Fitting a helical minibinder to prophage CP4-57 integrase

We start with a 65-residue minibinder that lays two helices across the strands and loops of its target, the prophage CP4-57 integrase from Erwiniaceae. The structures here are computed, and every gain, loss or tie is likewise an estimate rather than a measurement.

The target sequence, possibly one domain of the protein, is: MARQTKPLNNTEVKNAKVAGRALVLYDGDALELQVTPGGSKLWRFRYYKPFTRKRAMISFGSYPSVSLSEPRQNRESARALLSKDVNPQEH

The starting binder is: MSPEEEDELFDDIHNYLFGIFVDIVNLLRRQGKISKKEKESAIKILDNLFNELEDLWDDYKEENQ

The two are predicted to dock like this:
């Protein structure tokens, strides 16, 4: 049975902070909130490159300048590019 | 160390270093040393660099299975 990750809510994003090492919170569907040692909150998207299938990440900006809804839209756009075998990092 | 444990260690270190570099960029931005556009460009450079590091890690795993 696969472990399920429920989507983040705005309160969880607002209150996220480092607890030692870098903290990663998962929104589901490969969208992550990474909390840096300095306390920055970074939206990043995990994917596999077309053709080579190697894993990669791209950044969608920082919370709070970029709210939770915007990186979810960026994820949808990136997934559309991937369905066309286009690397979102190169688009 | 198991392949899973090695992969977790790589991910932990990779994420931690990426975060430190972003923190440096943010410090420069807050101090007015770089523009918003320069910060955005720096983040793209960091994404590229760290994806290249991940490529090397993936190549290592493929060669040492």
């Amino acid at each position: 049975m696969a472990r399920q990750t429920k989507p983040l809510n705005n309160t969880e994003v607002k209150n996220a902070k480092v607890a030692g090492r870098a903290l990663v919170l998962y929104d589901g569907d490969a969208l992550e909130l990474q909390v840096t040692p300095g306390g920055s909150k970074l939206w990043r998207f995990r994917y596999y490159k077309p053709f080579t299938r190697k894993r990669a990440m791209i950044s969608f900006g920082s919370y709070p300048s970029v709210s939770l809804s915007e990186p979810r839209q960026n994820r949808e756009s990136a997934r559309a590019l991937l369905s066309k075998d286009v690397n979102p990092q190169e688009h | 160390m198991s392949p899973e444990e090695e992969d977790e260690l790589f991910d932990d270190i990779h994420n931690y270093l990426f975060g430190i570099f972003v923190d440096i960029v943010n410090l420069l931005r807050r101090q007015g040393k770089i523009s918003k556009k320069e910060k955005e460009s720096a983040i793209k450079i960091l994404d590229n660099l760290f994806n290249e590091l991940e490529d090397l890690w993936d190549d290592y795993k493929e060669e040492n299975q």

On the binder's first helix, Phe18 and Val22 rest against the target's Leu42, while Asp23 and Asn26 hydrogen-bond to the target's Ser40. The second helix presents a row of acids, Asp47, Glu54, Asp55, Asp58 and Asp59, to the target's arginines and lysines. Each mutant is built on the best design so far, which we call the current lead.

We begin with p.Asn26Ser, whose predicted binding resembles that of the starting design. The shorter serine loses the hydrogen bond to the target's Ser40, which suggests that this bond is dispensable. The starting design remains the lead.

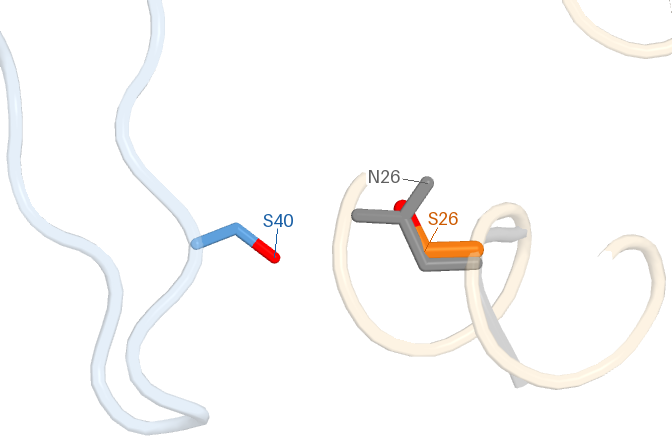
Here p.Asn26Ser is shown beside target Ser40, with the old side chain gray, the new one orange and target residues blue. In every panel, a dashed line is a polar contact in that particular model; some don't hold up in repeat predictions, and the text doesn't count them.

With p.Asp7Trp and p.Asp58Tyr, the modelled grip is no tighter or looser than before. The tryptophan leans on the target's Arg55, while position 58 trades its salt bridge and backbone hydrogen bond with that arginine for packing against the target's Lys54. Gains and losses may cancel, and we keep neither substitution.

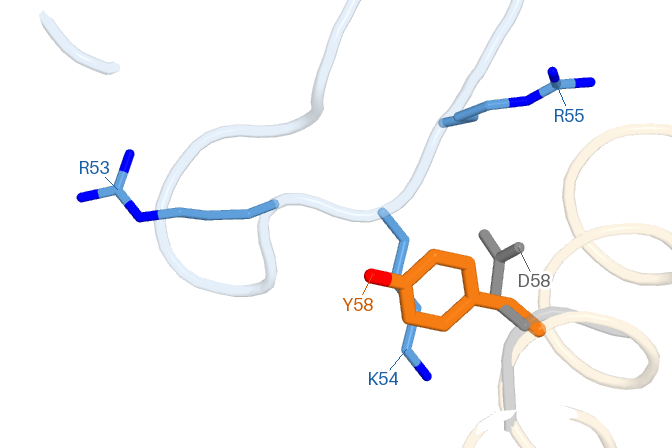
The substitution p.Asp58Tyr is shown with target Arg53, Lys54 and Arg55.

Due to p.Phe18Asp, p.Val22Phe and p.Asp58Tyr, the predicted interaction is undermined. Binder Asp18 forms a salt bridge with the target's Arg44 but no longer covers its Leu42. The larger Phe22 touches target Ser40 as well as Leu42, and Tyr58 repeats its earlier trade. Putting a charge beside a hydrophobic patch is a plausible cost, though we cannot separate the three substitutions.

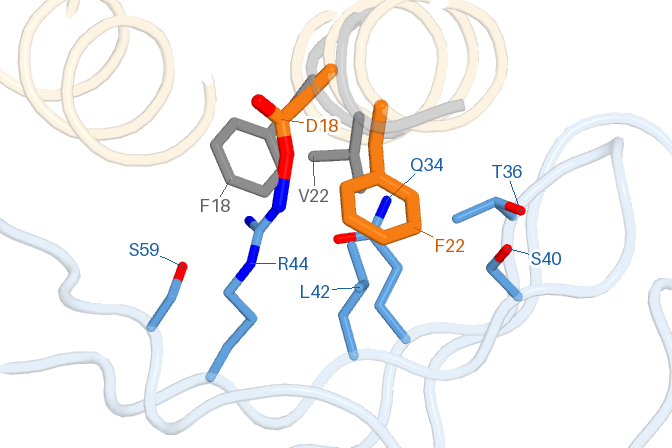
Here p.Phe18Asp and p.Val22Phe appear with target Ser40, Leu42, Arg44 and their neighbours.

When you put p.Asp12Ser into the binder, predicted affinity rises. This first-helix position gives up a salt bridge with the target's Arg21 and now only grazes it. Elsewhere, binder Asp23 settles against target Thr36, and binder Asp47 against target Ser59. The helices may seat better, but the local contacts do not explain the gain. This mutant becomes the current lead.

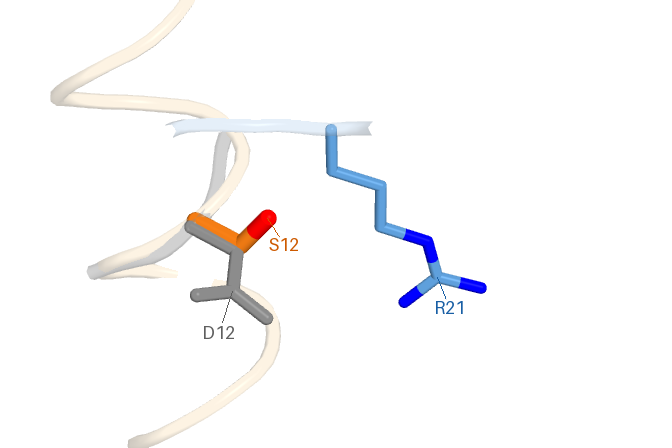
The substitution p.Asp12Ser is shown beside target Arg21.

For p.Asp7Ile with p.Val22Leu, expected affinity is compromised. In the current lead, Asp7 pairs with the target's Arg55. Isoleucine cannot, and the bridge from binder Asp58 to that arginine also disappears. The new leucine spreads across target Thr36, Ser40 and Leu42, so either lost charge pairing or crowding could be responsible.

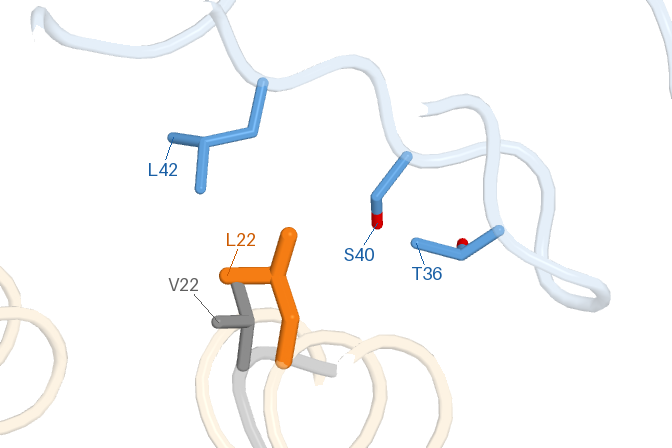
Here p.Val22Leu appears with target Thr36, Ser40 and Leu42.

Carrying p.Glu54Tyr, the modelled complex appears as stable as the current lead. The glutamate's salt bridges to target Arg46 and Arg55 give way to a hydrogen bond with Arg46, while packing against Arg55 persists. Tyrosine seems an even exchange, and the lead keeps its glutamate.

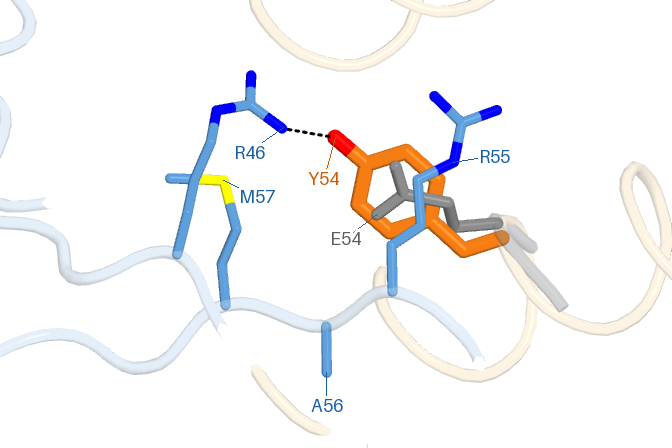
The substitution p.Glu54Tyr is shown with target Arg46, Arg55, Ala56 and Met57.

Predicted binding by the mutant with p.Asn15Ser and p.Asp47Asn trails far behind that of the current lead. No reliable placement of the binder emerges, so we can read only the old contacts. Binder Asn15 merely brushes the target, whereas Asp47 pairs with target Arg44 and hydrogen-bonds to both the side chain and backbone of target Ser59. Neutralizing that aspartate is the likelier cause, although it is not tested alone.

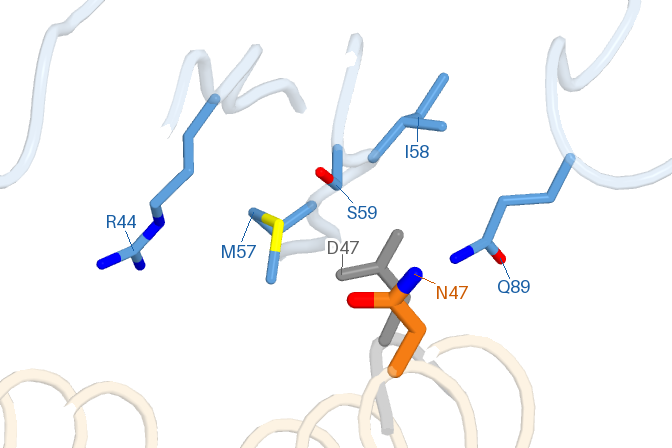
Here p.Asp47Asn appears with target Arg44, Met57, Ile58, Ser59 and Gln89.

With p.Glu54Asp and p.Asp58Ile, the computed grip is about what it was. The shorter acid at 54 still pairs with the target's Arg55 but no longer reaches its Arg46, and isoleucine at 58 gives up a bridge to Arg55. The acids around this arginine appear partly redundant. The lead is unchanged.

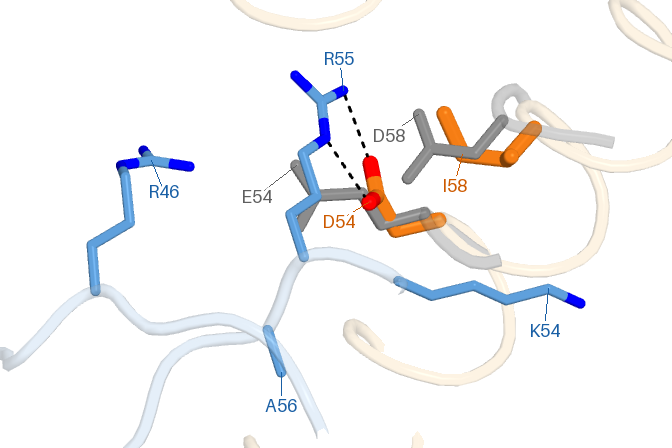
The substitutions p.Glu54Asp and p.Asp58Ile are shown with target Arg46, Lys54, Arg55 and Ala56.

After p.Glu54Gln, the predicted interaction is undisturbed. Glutamine lies against the target's Arg55 much as glutamate does, but makes no salt bridges. Position 54 therefore seems not to need a charge, and again the lead stays.

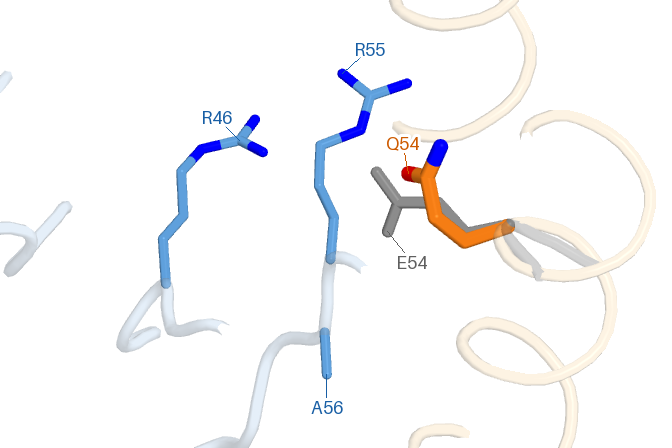
Here p.Glu54Gln appears with target Arg46, Arg55 and Ala56.

When you put p.Phe18Trp and p.Val22Met into the binder, predicted affinity falls. Methionine keeps the contact with target Leu42, and tryptophan extends its reach to target Gln34 and Met57. However, binder Asp47 loses its bridge to target Arg44, and binder Asn26 its bond to target Ser40. The added bulk may disturb the polar contacts around it.

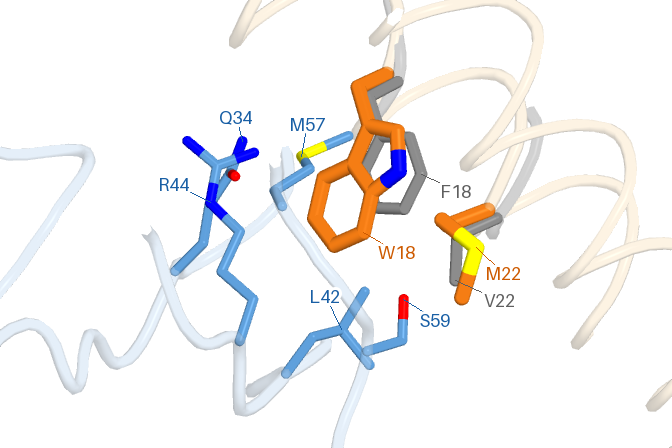
The substitutions p.Phe18Trp and p.Val22Met are shown with target Gln34, Leu42, Arg44, Met57 and Ser59.

For p.Phe18Leu alone, expected affinity is compromised. Leucine still meets the target's Arg44 but loses touch with its Leu42. Hydrophobicity by itself is apparently not enough here, and the phenyl ring seems well sized to span both residues.

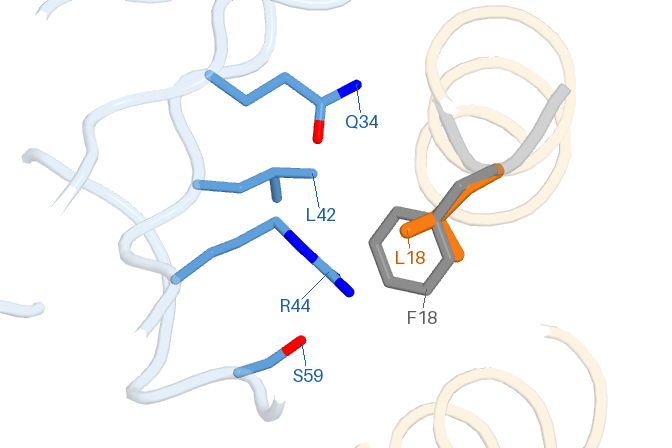
Here p.Phe18Leu appears with target Gln34, Leu42, Arg44 and Ser59.

Carrying p.Asp47Thr and p.Asn48Thr, the modelled complex appears less stable than the current lead. Binder Thr47 touches target Met57 in place of the aspartate's network with target Arg44 and Ser59, and position 48 lets go of target Gln89. Binder Phe18 also slips off Arg44, hinting that the ring and the acid hold this arginine together.

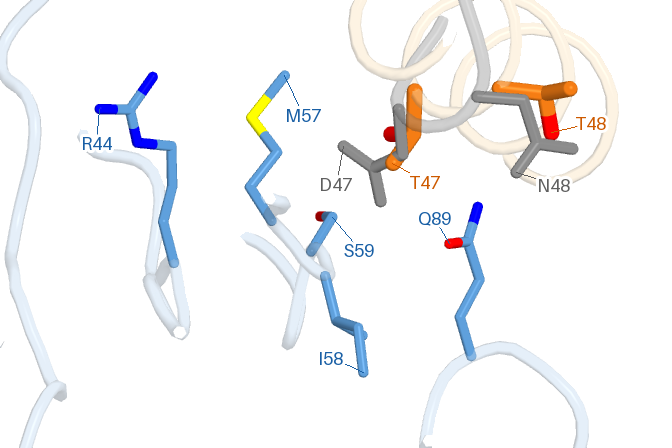
The substitutions p.Asp47Thr and p.Asn48Thr are shown with target Arg44, Met57, Ile58, Ser59 and Gln89.

Predicted binding by the mutant with p.Asp7Lys and p.Asp47Lys falls far short of the current lead's. The original aspartates pair with target Arg55 and Arg44, respectively, so each substitution aims a positive charge at an arginine. Repulsion is a reasonable inference, but the binder's position is too uncertain for us to describe new contacts.

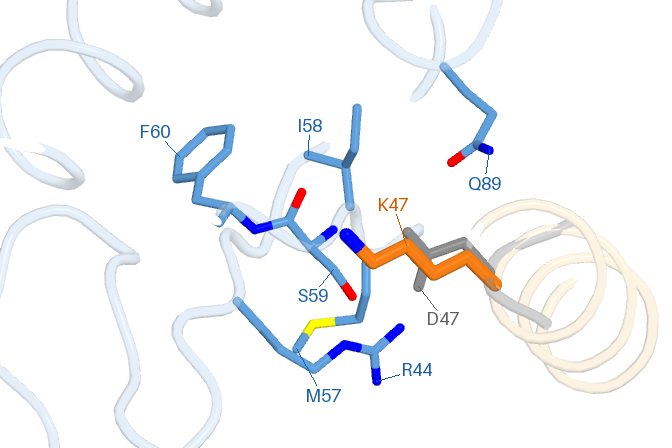
Here p.Asp47Lys is laid onto the earlier design's pose, with target Arg44, Ile58, Ser59 and their neighbours.

With p.Glu6Leu and p.Lys61Leu, the modelled grip is tighter than before. Neither leucine makes a lasting contact with the target. Removing binder Lys61, however, takes a positive charge away from target Arg55, and binder Asp58 now rests against that arginine, although binder Asp11 loses its bridge to it. Relief of repulsion may contribute, as may leucine's liking for helices. Both substitutions join the current lead.

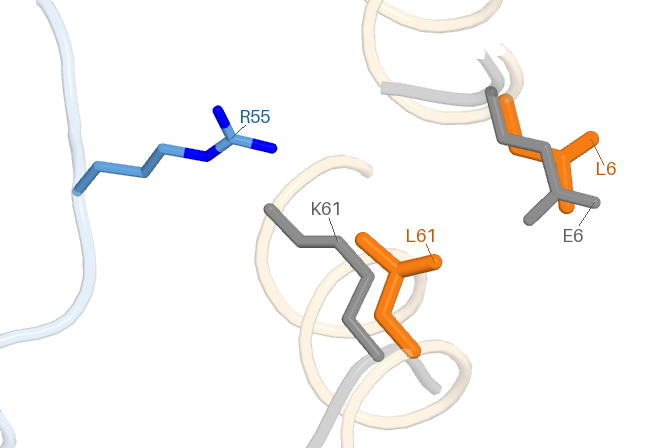
The substitutions p.Lys61Leu and p.Glu6Leu are shown with target Arg55.

Due to p.Asp47Ile and p.Asp55Arg, the predicted interaction is weakened. Isoleucine touches target Met57 and Ser59 but cannot supply the aspartate's salt bridge or hydrogen bonds. At binder position 55, arginine abandons the contacts with target Lys49 and Lys54. Both changes take an acid away from a basic surface, so either could matter.

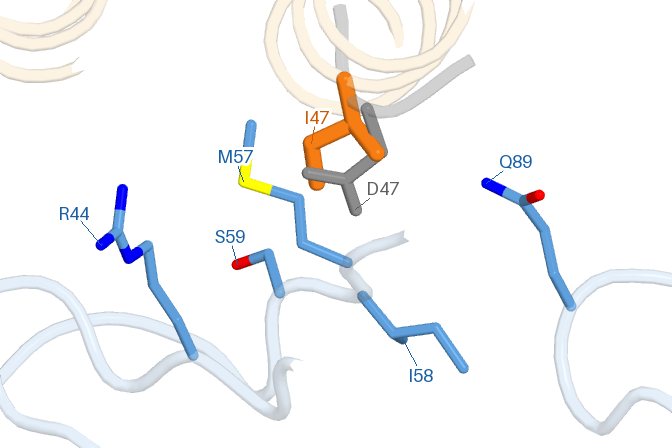
Here p.Asp47Ile appears with target Arg44, Met57, Ile58, Ser59 and Gln89.

When you put p.Tyr16Trp and p.Glu54Gln into the binder, predicted affinity holds. The larger ring stays on the target's loop residue Pro37 and also reaches its Ala22, while glutamine again sheds the salt bridges at 54. The extra packing brings no evident benefit, and neither substitution is kept.

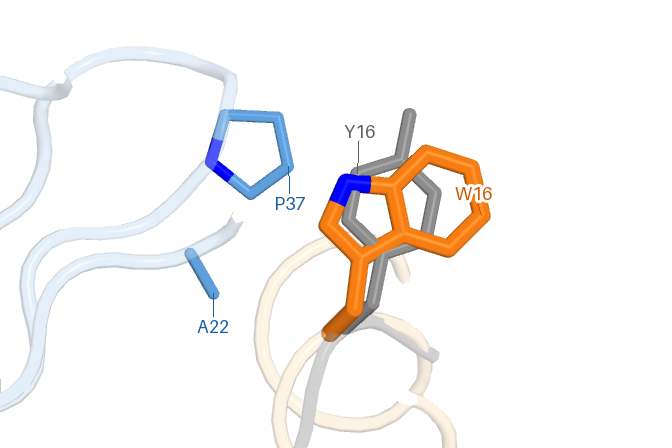
The substitution p.Tyr16Trp is shown with target Ala22 and Pro37.

For p.Ile13Glu with p.Asn15Thr, expected affinity is improved. Binder Ile13 has no regular partner on the target, but glutamate there forms a salt bridge with target Arg21. Position 15 goes from a backbone hydrogen bond with target Gln34 to light contact in this model, while binder Tyr16 and Ile20 gain packing against target Arg21 and Pro37, respectively. The new charge pair is an appealing explanation, though threonine may share the credit. We carry both forward.

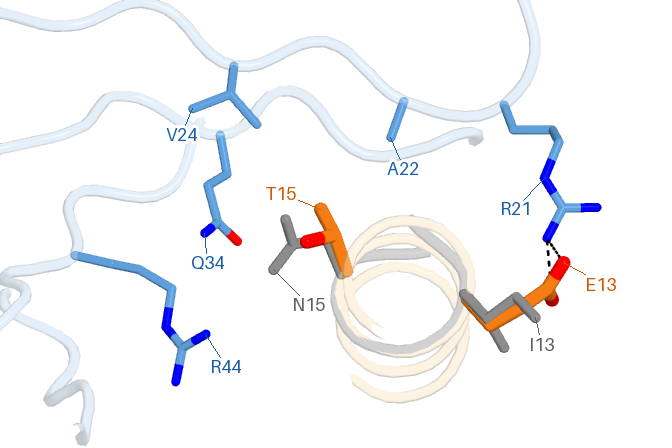
Here p.Asn15Thr and p.Ile13Glu appear with target Arg21, Ala22, Val24, Gln34 and Arg44.

Carrying p.Asp11Glu, p.Asn48Phe and p.Glu54Tyr, the modelled complex appears more stable than the current lead. The longer acid at 11 reaches target Arg46 as well as Arg55. The tyrosine replaces its predecessor's salt bridges with a hydrogen bond to Arg46 and lies against target Arg55 and Met57, while the phenylalanine gives up a hydrogen bond to target Gln89. Since tyrosine alone is neutral in an earlier lead, the gain may come from its companions or from the combination. All three are kept.

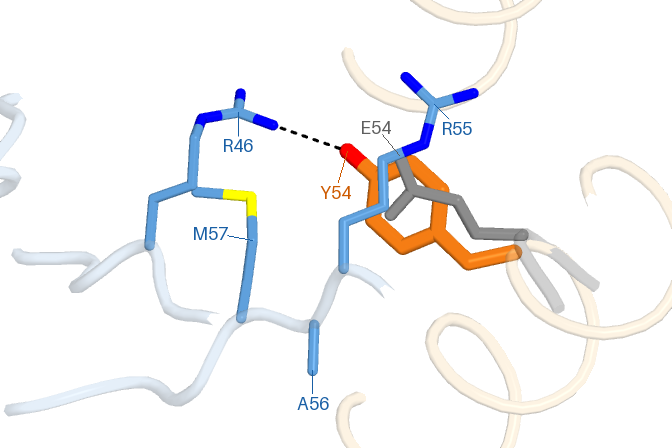
The substitution p.Glu54Tyr is shown among target Arg46, Arg55, Ala56 and Met57.

Predicted binding by the mutant with p.Pro3Leu and p.Asp55Ser resembles that of the current lead. Position 3 makes no sustained contact either way, and serine exchanges a salt bridge with target Lys49 for a hydrogen bond to target Lys54. A small polar residue seems sufficient there, but the lead stays as it is.

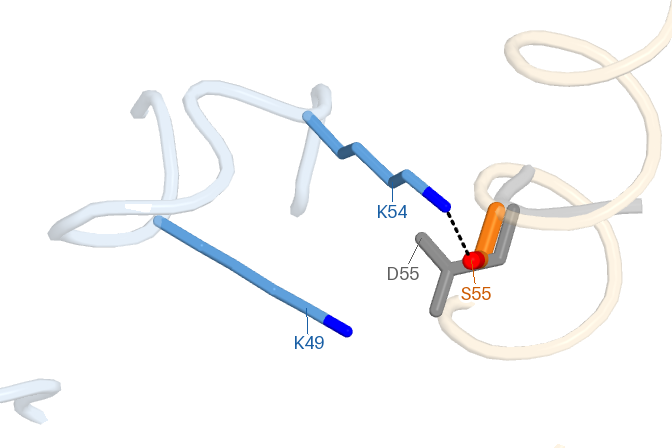
Here p.Asp55Ser appears with target Lys49 and Lys54.

The best design overall carries p.Glu6Leu, p.Asp11Glu, p.Asp12Ser, p.Ile13Glu, p.Asn15Thr, p.Asn48Phe, p.Glu54Tyr and p.Lys61Leu. It is predicted to bind far better than the starting design, with a confidently modelled interface.

Its sequence is: MSPEELDELFESEHTYLFGIFVDIVNLLRRQGKISKKEKESAIKILDFLFNELYDLWDDYLEENQ

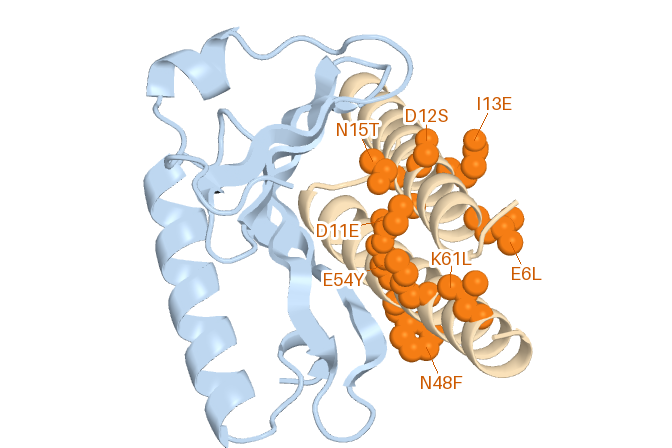
The whole final complex is shown with the target pale blue, the binder pale orange and the side chains that differ from the start as orange spheres.

So what does this target want from a binder? The predictions favor an aspartate at binder position 47, engaging target Arg44 and Ser59, and a phenylalanine at 18, spanning target Leu42 and Arg44. Every mutant that replaces either fares worse, although Asp47 is never changed alone. They also favor keeping the compact valine at 22, with the same caution that larger residues appear only alongside other substitutions. Binder Asp23 and Asn51 supply hydrogen bonds in both the starting and final designs, but their importance is untested.

Around that core, the favored design offers glutamate at 13 to target Arg21, and glutamate at 11 with tyrosine at 54 to target Arg46 and Arg55. It also has serine rather than aspartate at 12. Binder positions 16, 26, 54 and 58 look more forgiving, and 55 accepts serine. The predictions argue against adding bulk over the target's Leu42, leaving that leucine uncovered by the ring at 18, or pointing positive charges toward this basic face.